# Shaping a minibinder for a TBP-domain-containing protein

The starting design is a 70-residue helical minibinder that lays its second and third helices against the strands and loops of a eukaryotic TBP-domain-containing protein. Nothing here is measured: structures and binding outcomes alike are computed.

Target sequence: MRIREPKTTALIFASGKMVVTGAKSEDDSKLAARKYARIIQKLGFQSKFTDFKIQNIVGSCDVRFPIRLEGLAYSHGHFSSYEPELFPGLIYRMVKPKIVLLIFVSGKIVLTGAKVREEIYQAFQHIYPVLLEFRKP

Starting design: SPELRAKLEAFARELQALIRNGGDLRELMRLLDRFFESFDGERLTESEQFMYDKILAEAAQAIREAIERQ

Folding the sequences together gives this model.
Amino acid sequence: MRIREPKTTALIFASGKMVVTGAKSEDDSKLAARKYARIIQKLGFQSKFTDFKIQNIVGSCDVRFPIRLEGLAYSHGHFSSYEPELFPGLIYRMVKPKIVLLIFVSGKIVLTGAKVREEIYQAFQHIYPVLLEFRKP
Amino acid sequence: SPELRAKLEAFARELQALIRNGGDLRELMRLLDRFFESFDGERLTESEQFMYDKILAEAAQAIREAIERQ
Repeated sequence: MRIREPKTTALIFASGKMVVTGAKSEDDSKLAARKYARIIQKLGFQSKFTDFKIQNIVGSCDVRFPIRLEGLAYSHGHFSSYEPELFPGLIYRMVKPKIVLLIFVSGKIVLTGAKVREEIYQAFQHIYPVLLEFRKP
Repeated sequence: SPELRAKLEAFARELQALIRNGGDLRELMRLLDRFFESFDGERLTESEQFMYDKILAEAAQAIREAIERQ
């Protein structure tokens, strides 16, 4: 089983706020943000990098087996939002770590809302036994 | 591959349109599901992977924001 770590991506807004995604660490995110701010300054804009923070680290993986979302939602209803007639995934709001997981029937998993990479690994470590319990034969 | 790049660009445009139209959670989740299916098993170049990861990160952010609004 493989956890995908997307490359760092910076989204720069007119307000000067920067969203950096796919970072492996806080240091990588700060380096990427600094590179983009310097490029903007060289183009002659009066921009200032004044409010840097990591907004979101996204984890993605494929467990390579389909998931019985109905059973998962029933067993873990307090954490789950599942409306199968409206969309094809389950939204799992993990409390510790505080991570939102998007779980698809196909076995594709997205983990969002992490501030540090370790939260992605911890959330996956917690959810994986649940995914196994509800795999489709 | 020009086909893979065209697909990535189409998904990027569709995502931005959904976000401009209010970022409906159900539509965003359907888009992400189709996105995964469209590239399942594909080998992407470095630049294609960058586009893929950017779309994924932006979609995930939009979905999280939509969840917080509901």

On binder helix 2, M29, L32, D33 and F36 gather around target F104, while R26 and R30 meet the target loop at L86. On binder helix 3, A60, I63 and I67 rest on target V58, L102 and I91, respectively, and Q61 hydrogen-bonds to target N56. Between the helices, binder D40 forms a salt bridge with target K108.

Each design is made from the best so far, called the template, and compared with it. All changes are in the binder.

## D40W+A60W+R64A

Q: Does D40W+A60W+R64A gain or lose predicted affinity against the starting template?

A: It loses heavily. No reliable pose emerges, so the new contacts are unknown. D40W gives up the salt bridge, A60W puts a large ring where a methyl group met target V58, and R64A shortens a side chain that only grazed the target. Crowding at position 60 is plausible, but no change is isolated.

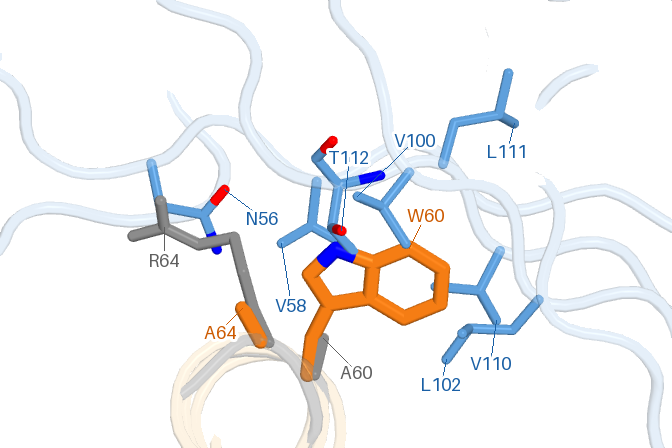
A60W and R64A laid onto the template's pose near target N56, V58 and T112, with old side chains gray, new ones orange and target residues blue. Only one of the repeated predictions is pictured each time, with dashes for its possible hydrogen bonds; only those that persist from model to model count as bonds in the text.

## R64Y+I67Y

Q: Which way does predicted affinity move with R64Y+I67Y?

A: Sharply downward. Binder Y64 reaches target V100 and T112, while Y67 keeps the contact with target I91 and adds R93. These added contacts do not explain the loss.

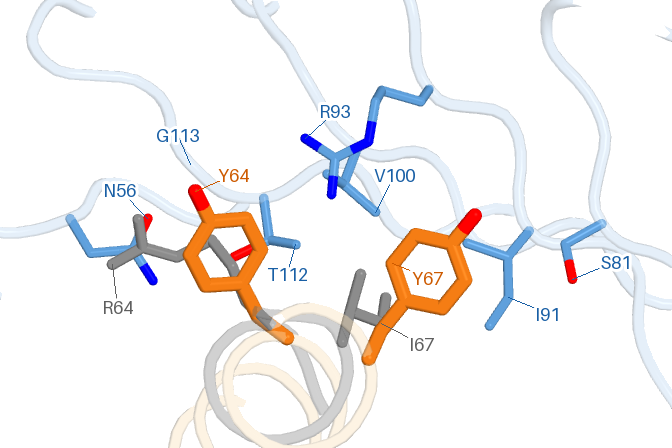
R64Y and I67Y beside target I91, R93, V100 and T112.

## R30A+E58Q

Q: Good or bad for predicted binding: R30A+E58Q?

A: Neither, so the template stays. R30A trades a hydrogen bond to the backbone of target L86 for packing against P88, perhaps an even exchange. Binder position 58 makes no lasting contact before or after.

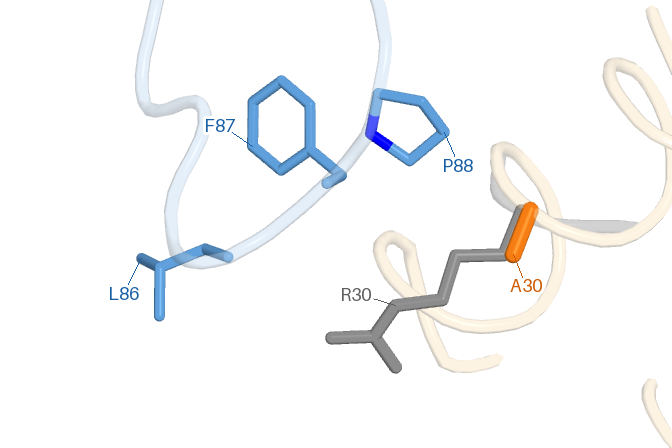
R30A beside target L86, F87 and P88.

## L56I+A60G

Q: Is L56I+A60G expected to gain or lose affinity?

A: It gains, and becomes the template. Binder I56 settles against target S60 and V110, which leucine only brushed. Binder G60 gives up packing on target V58 for a backbone hydrogen bond to T112. Removing the methyl group may let helix 3 lie closer, though either change could be responsible. Binder K54 and Q61 also pick up target F13 and K17, respectively.

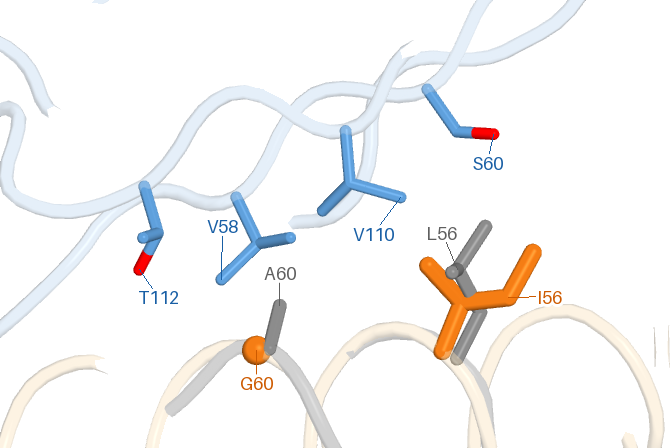
L56I and A60G near target V58, S60, V110 and T112, with the old binder laid onto the new pose.

## Q61S+R64L

Q: Where does modelled affinity go with Q61S+R64L?

A: Upward, and both changes carry forward. Binder S61 retains the hydrogen bond to target N56 and the contact with K17. In the template, binder R64 sits near target K115, another positive charge, whereas leucine packs against target V100 and T112. Replacing repulsion with nonpolar contact is a likely benefit, though the serine may contribute too.

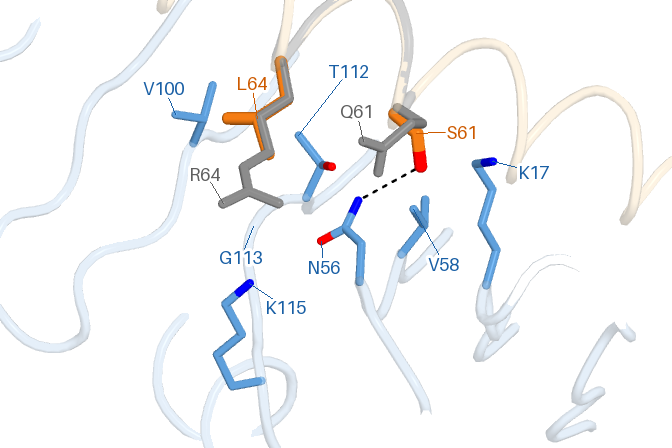
Q61S and R64L among target K17, N56, V100, T112 and K115.

## F36E+F50Y

Q: Is F36E+F50Y good or bad for computed binding?

A: Very bad. Binder F36 covers target F104, K108 and V110, but glutamate keeps only K108. F50Y loses its contact with target F13, as do binder K54 and A57. A charge probably suits the hydrophobic patch poorly, though the damage may come from both changes. A new hydrogen bond from binder E37 to target S106 does not make up for it.

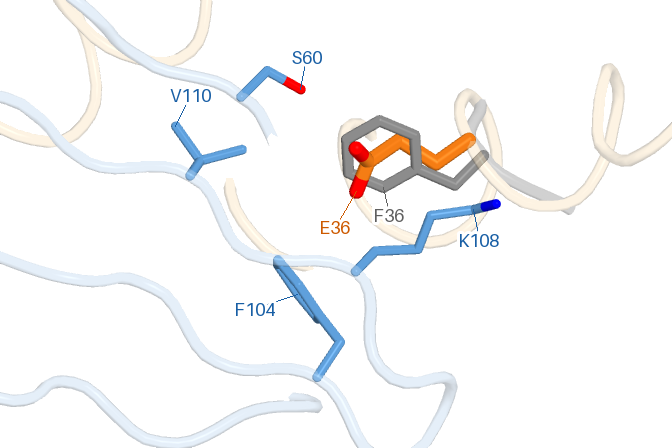
F36E near target F104, K108 and V110, with the old binder laid onto the new pose.

## D53Q+I67L

Q: Does D53Q+I67L gain or lose predicted affinity?

A: Neither; it is conserved, and the template stays. Binder position 53 moves from target L11 and V19 to T21. Binder L67 holds target I91 and adds R93 and V100, while binder A57 loses target K17. The contacts seem to rearrange without net benefit.

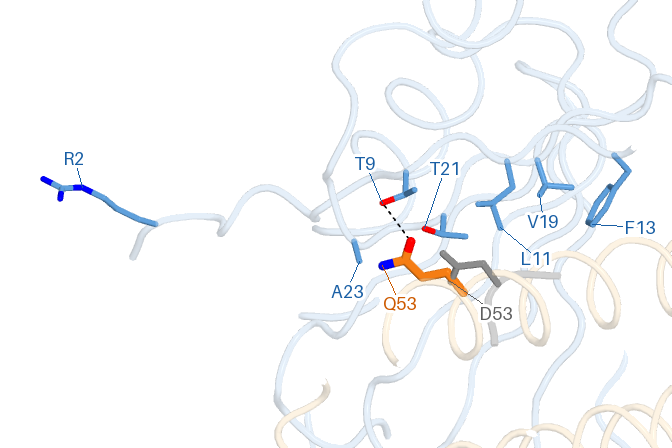
D53Q near target L11, V19 and T21.

## L25A+R30Y+L64F

Q: In which direction does L25A+R30Y+L64F move predicted affinity?

A: Downward. Binder Y30 keeps the hydrogen bond to target L86 and spreads along that loop, and binder F64 adds target G113 to the leucine's contacts. L25A, however, lets go of target I91. That lost hydrophobic contact may matter, but the new rings could also carry a cost.

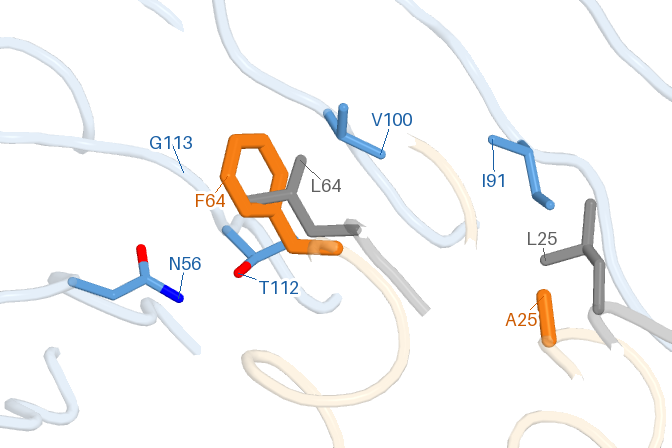
L64F and L25A with target I91, V100, T112 and G113.

## R26K+E46A+L64Y

Q: Good or bad for modelled binding: R26K+E46A+L64Y?

A: Neither, and none is kept. Binder K26 lies on target L86 and F87 as arginine did, and position 46 still has no stable partner. Binder Y64 touches target V100, T112 and G113. A ring is tolerated here, which shifts suspicion toward the changes that accompanied Y64 and F64 earlier.

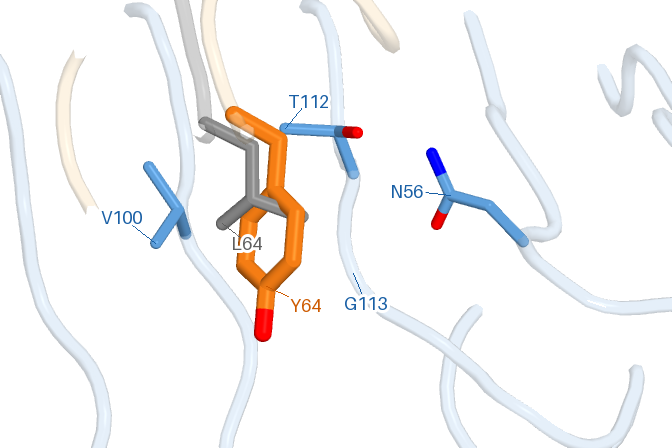
L64Y beside target V100, T112 and G113.

## D33E+E58L

Q: Compared with the template, does D33E+E58L gain or lose computed affinity?

A: Neither, so the template stands. Binder E33 preserves aspartate's contacts with target P88 and F104, and E58L drops a faint touch on target K17. The pose shifts, and binder F50, K54 and A57 leave target F13, suggesting that those contacts are dispensable.

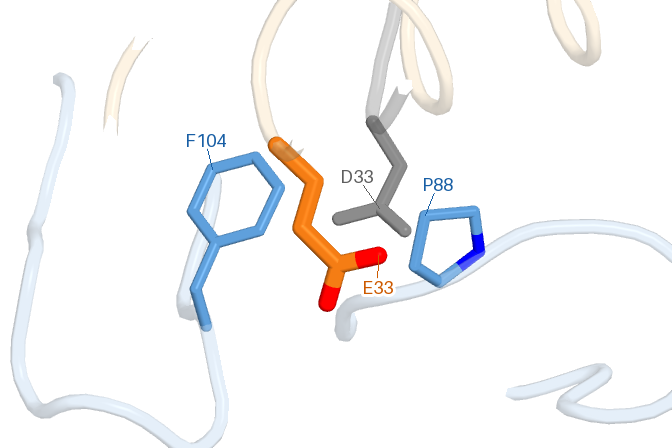
D33E beside target P88 and F104.

## F50L+I63K

Q: Which way is affinity expected to move with F50L+I63K?

A: Far downward. Binder I63 rests on target L102, and lysine also reaches target I91 and V100. All are hydrophobic, so the charge probably sheds water without finding a partner. Binder L64 also loses target V100. F50L gives up target F13, but the previous design loses that contact harmlessly, making I63K the likelier cause.

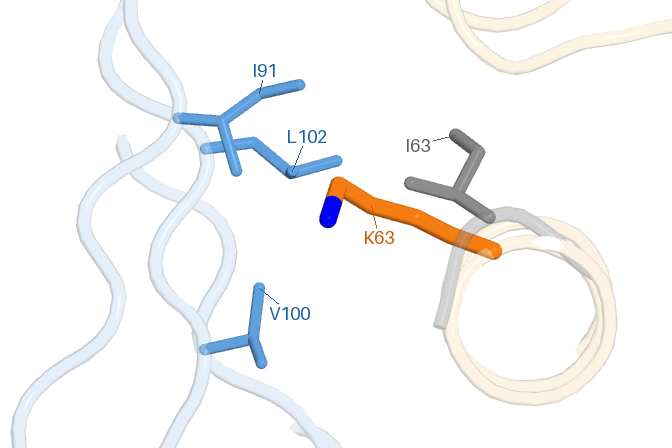
I63K among target I91, V100 and L102.

## L32Y+F36Y+S61T

Q: For predicted binding, is L32Y+F36Y+S61T good or bad?

A: Bad, by a wide margin. Binder Y32 extends beyond target F104 to L102 and V110, while binder Y36 loses V110 and D40 loses its salt bridge. Binder T61 keeps the hydrogen bond to target N56 and adds one to T9. The bulk and hydroxyl groups of the tyrosines may disturb helix 2's fit, though the effects cannot be separated.

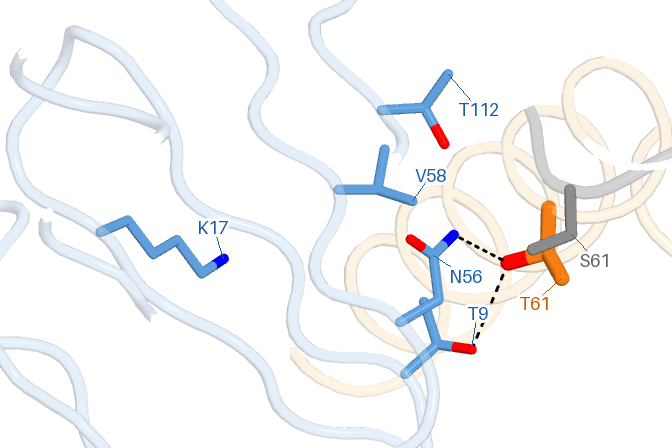
S61T near target T9, K17 and N56.

## R30F+G60E

Q: Does R30F+G60E gain or lose modelled affinity?

A: It loses a great deal, and the binder cannot be placed with confidence. Phenylalanine's side chain cannot hydrogen-bond to target L86, and glutamate adds bulk and charge where the binder's backbone met target T112. As with A60W, crowding is a reasonable but unproven explanation.

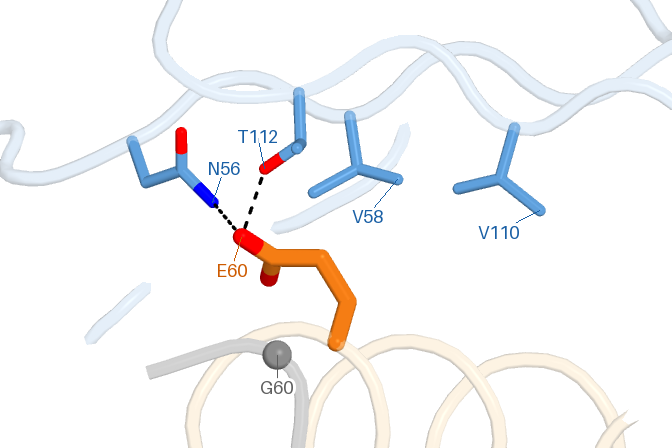
G60E near target N56, V58, V110 and T112.

## R26A+D33N+Q49E

Q: Where does R26A+D33N+Q49E take predicted affinity?

A: Upward, making this the new template. Binder A26 still touches target L86 and F87, and binder N33 still meets target P88 and F104. Position 49 has no regular contact, and binder F50, K54 and A57 leave target F13. The contacts offer no clear reason for the gain, although neutral asparagine may suit its nonpolar neighbours better than aspartate or glutamate.

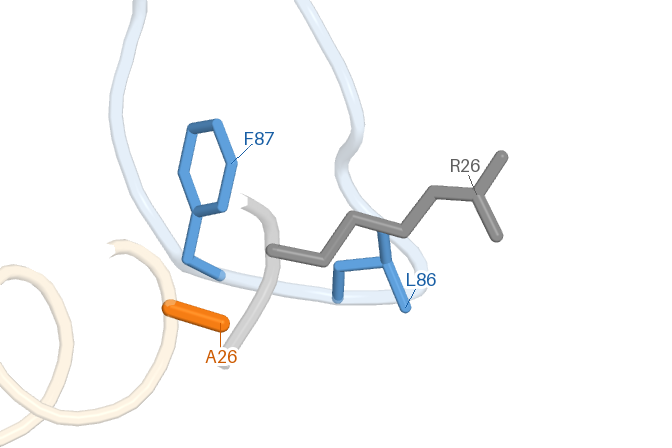
R26A beside target L86 and F87.

## E46N+F50R

Q: Good or bad for computed binding: E46N+F50R?

A: Neither, and the template is unchanged. E46N loses a glancing contact with target K7, while binder R50 picks up K7 where phenylalanine had no firm partner. This end of helix 3 appears tolerant.

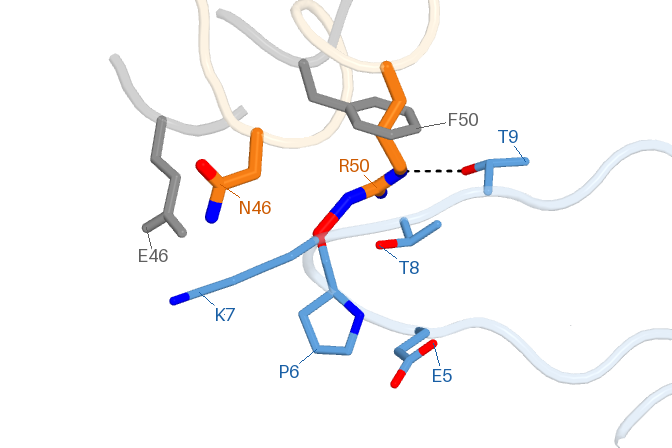
F50R and E46N near target E5, P6 and K7.

## L32W+E46M

Q: Is L32W+E46M predicted to gain or lose affinity?

A: It loses heavily. Binder W32 leaves target F104 for L102 and V110. Binder R30 stops packing against target F87 and P88, and binder I56 loses target S60. E46M removes only a light touch on target K7, so an oversized ring at position 32 is the likelier problem, echoing L32Y.

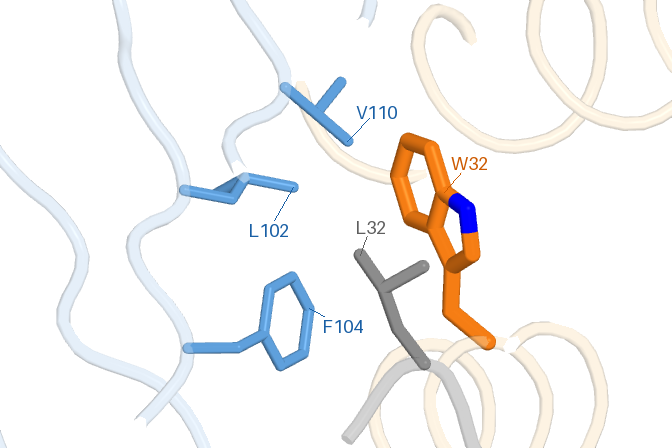
L32W among target L102, F104 and V110.

## R30W+E46M

Q: Which direction does modelled affinity take with R30W+E46M?

A: Downward. Binder W30 keeps arginine's hydrogen bond to target L86 and its contacts with F87 and P88, but binder A26 loses F87. The ring may disturb the fit along this loop. Binder M46 has no lasting contact, yet it appears in this loss and the previous one and cannot be cleared.

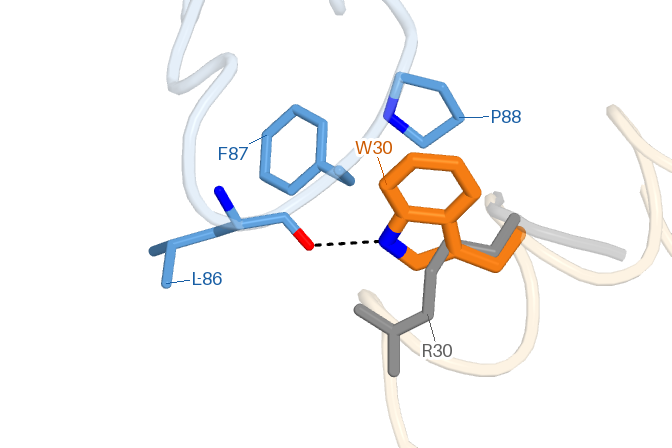
R30W beside target L86, F87 and P88.

## What the target wants from a binder

The best design is the one made with R26A+D33N+Q49E, which also inherits L56I+A60G and Q61S+R64L. It is predicted to bind far better than the start, with a confidently modelled interface.

Final sequence: SPELRAKLEAFARELQALIRNGGDLAELMRLLNRFFESFDGERLTESEEFMYDKIIAEAGSAILEAIERQ

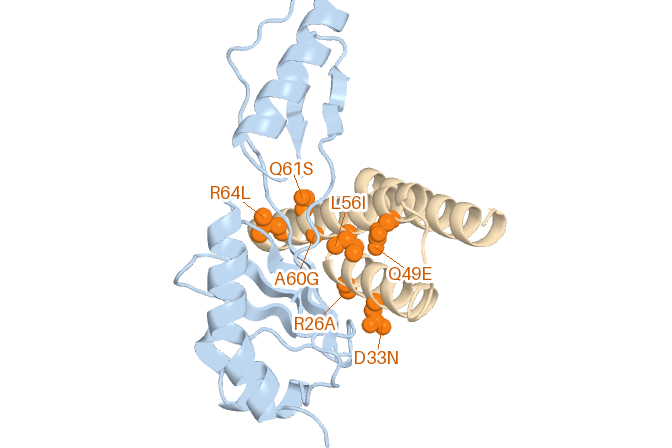
The final complex, with the target pale blue, the binder pale orange and side chains that differ from the start as orange spheres.

The predictions favor a nonpolar face of carefully matched size. On binder helix 2, M29, L32 and F36 surround target F104, with neutral N33 alongside. On binder helix 3, aliphatic I56, I63, L64 and I67 cover target V110, L102, V100 and I91, and binder L25 also rests on I91. Glycine at binder position 60 appears to let the backbone reach target T112.

Polar contacts complete the favored interface: binder R30 to the backbone of target L86, binder S61 to target N56, and binder D40 to target K108. Alanine is enough at binder position 26, and positions 50 and 58 seem permissive.

The predictions argue against charges at binder positions 36 and 63, large side chains at 60, aromatic rings at 30, 32 and 67, and trimming L25. Each warning is an inference from changes made in combination. Extra contacts alone are a poor guide, since larger side chains often touch more of the target without improving predicted binding.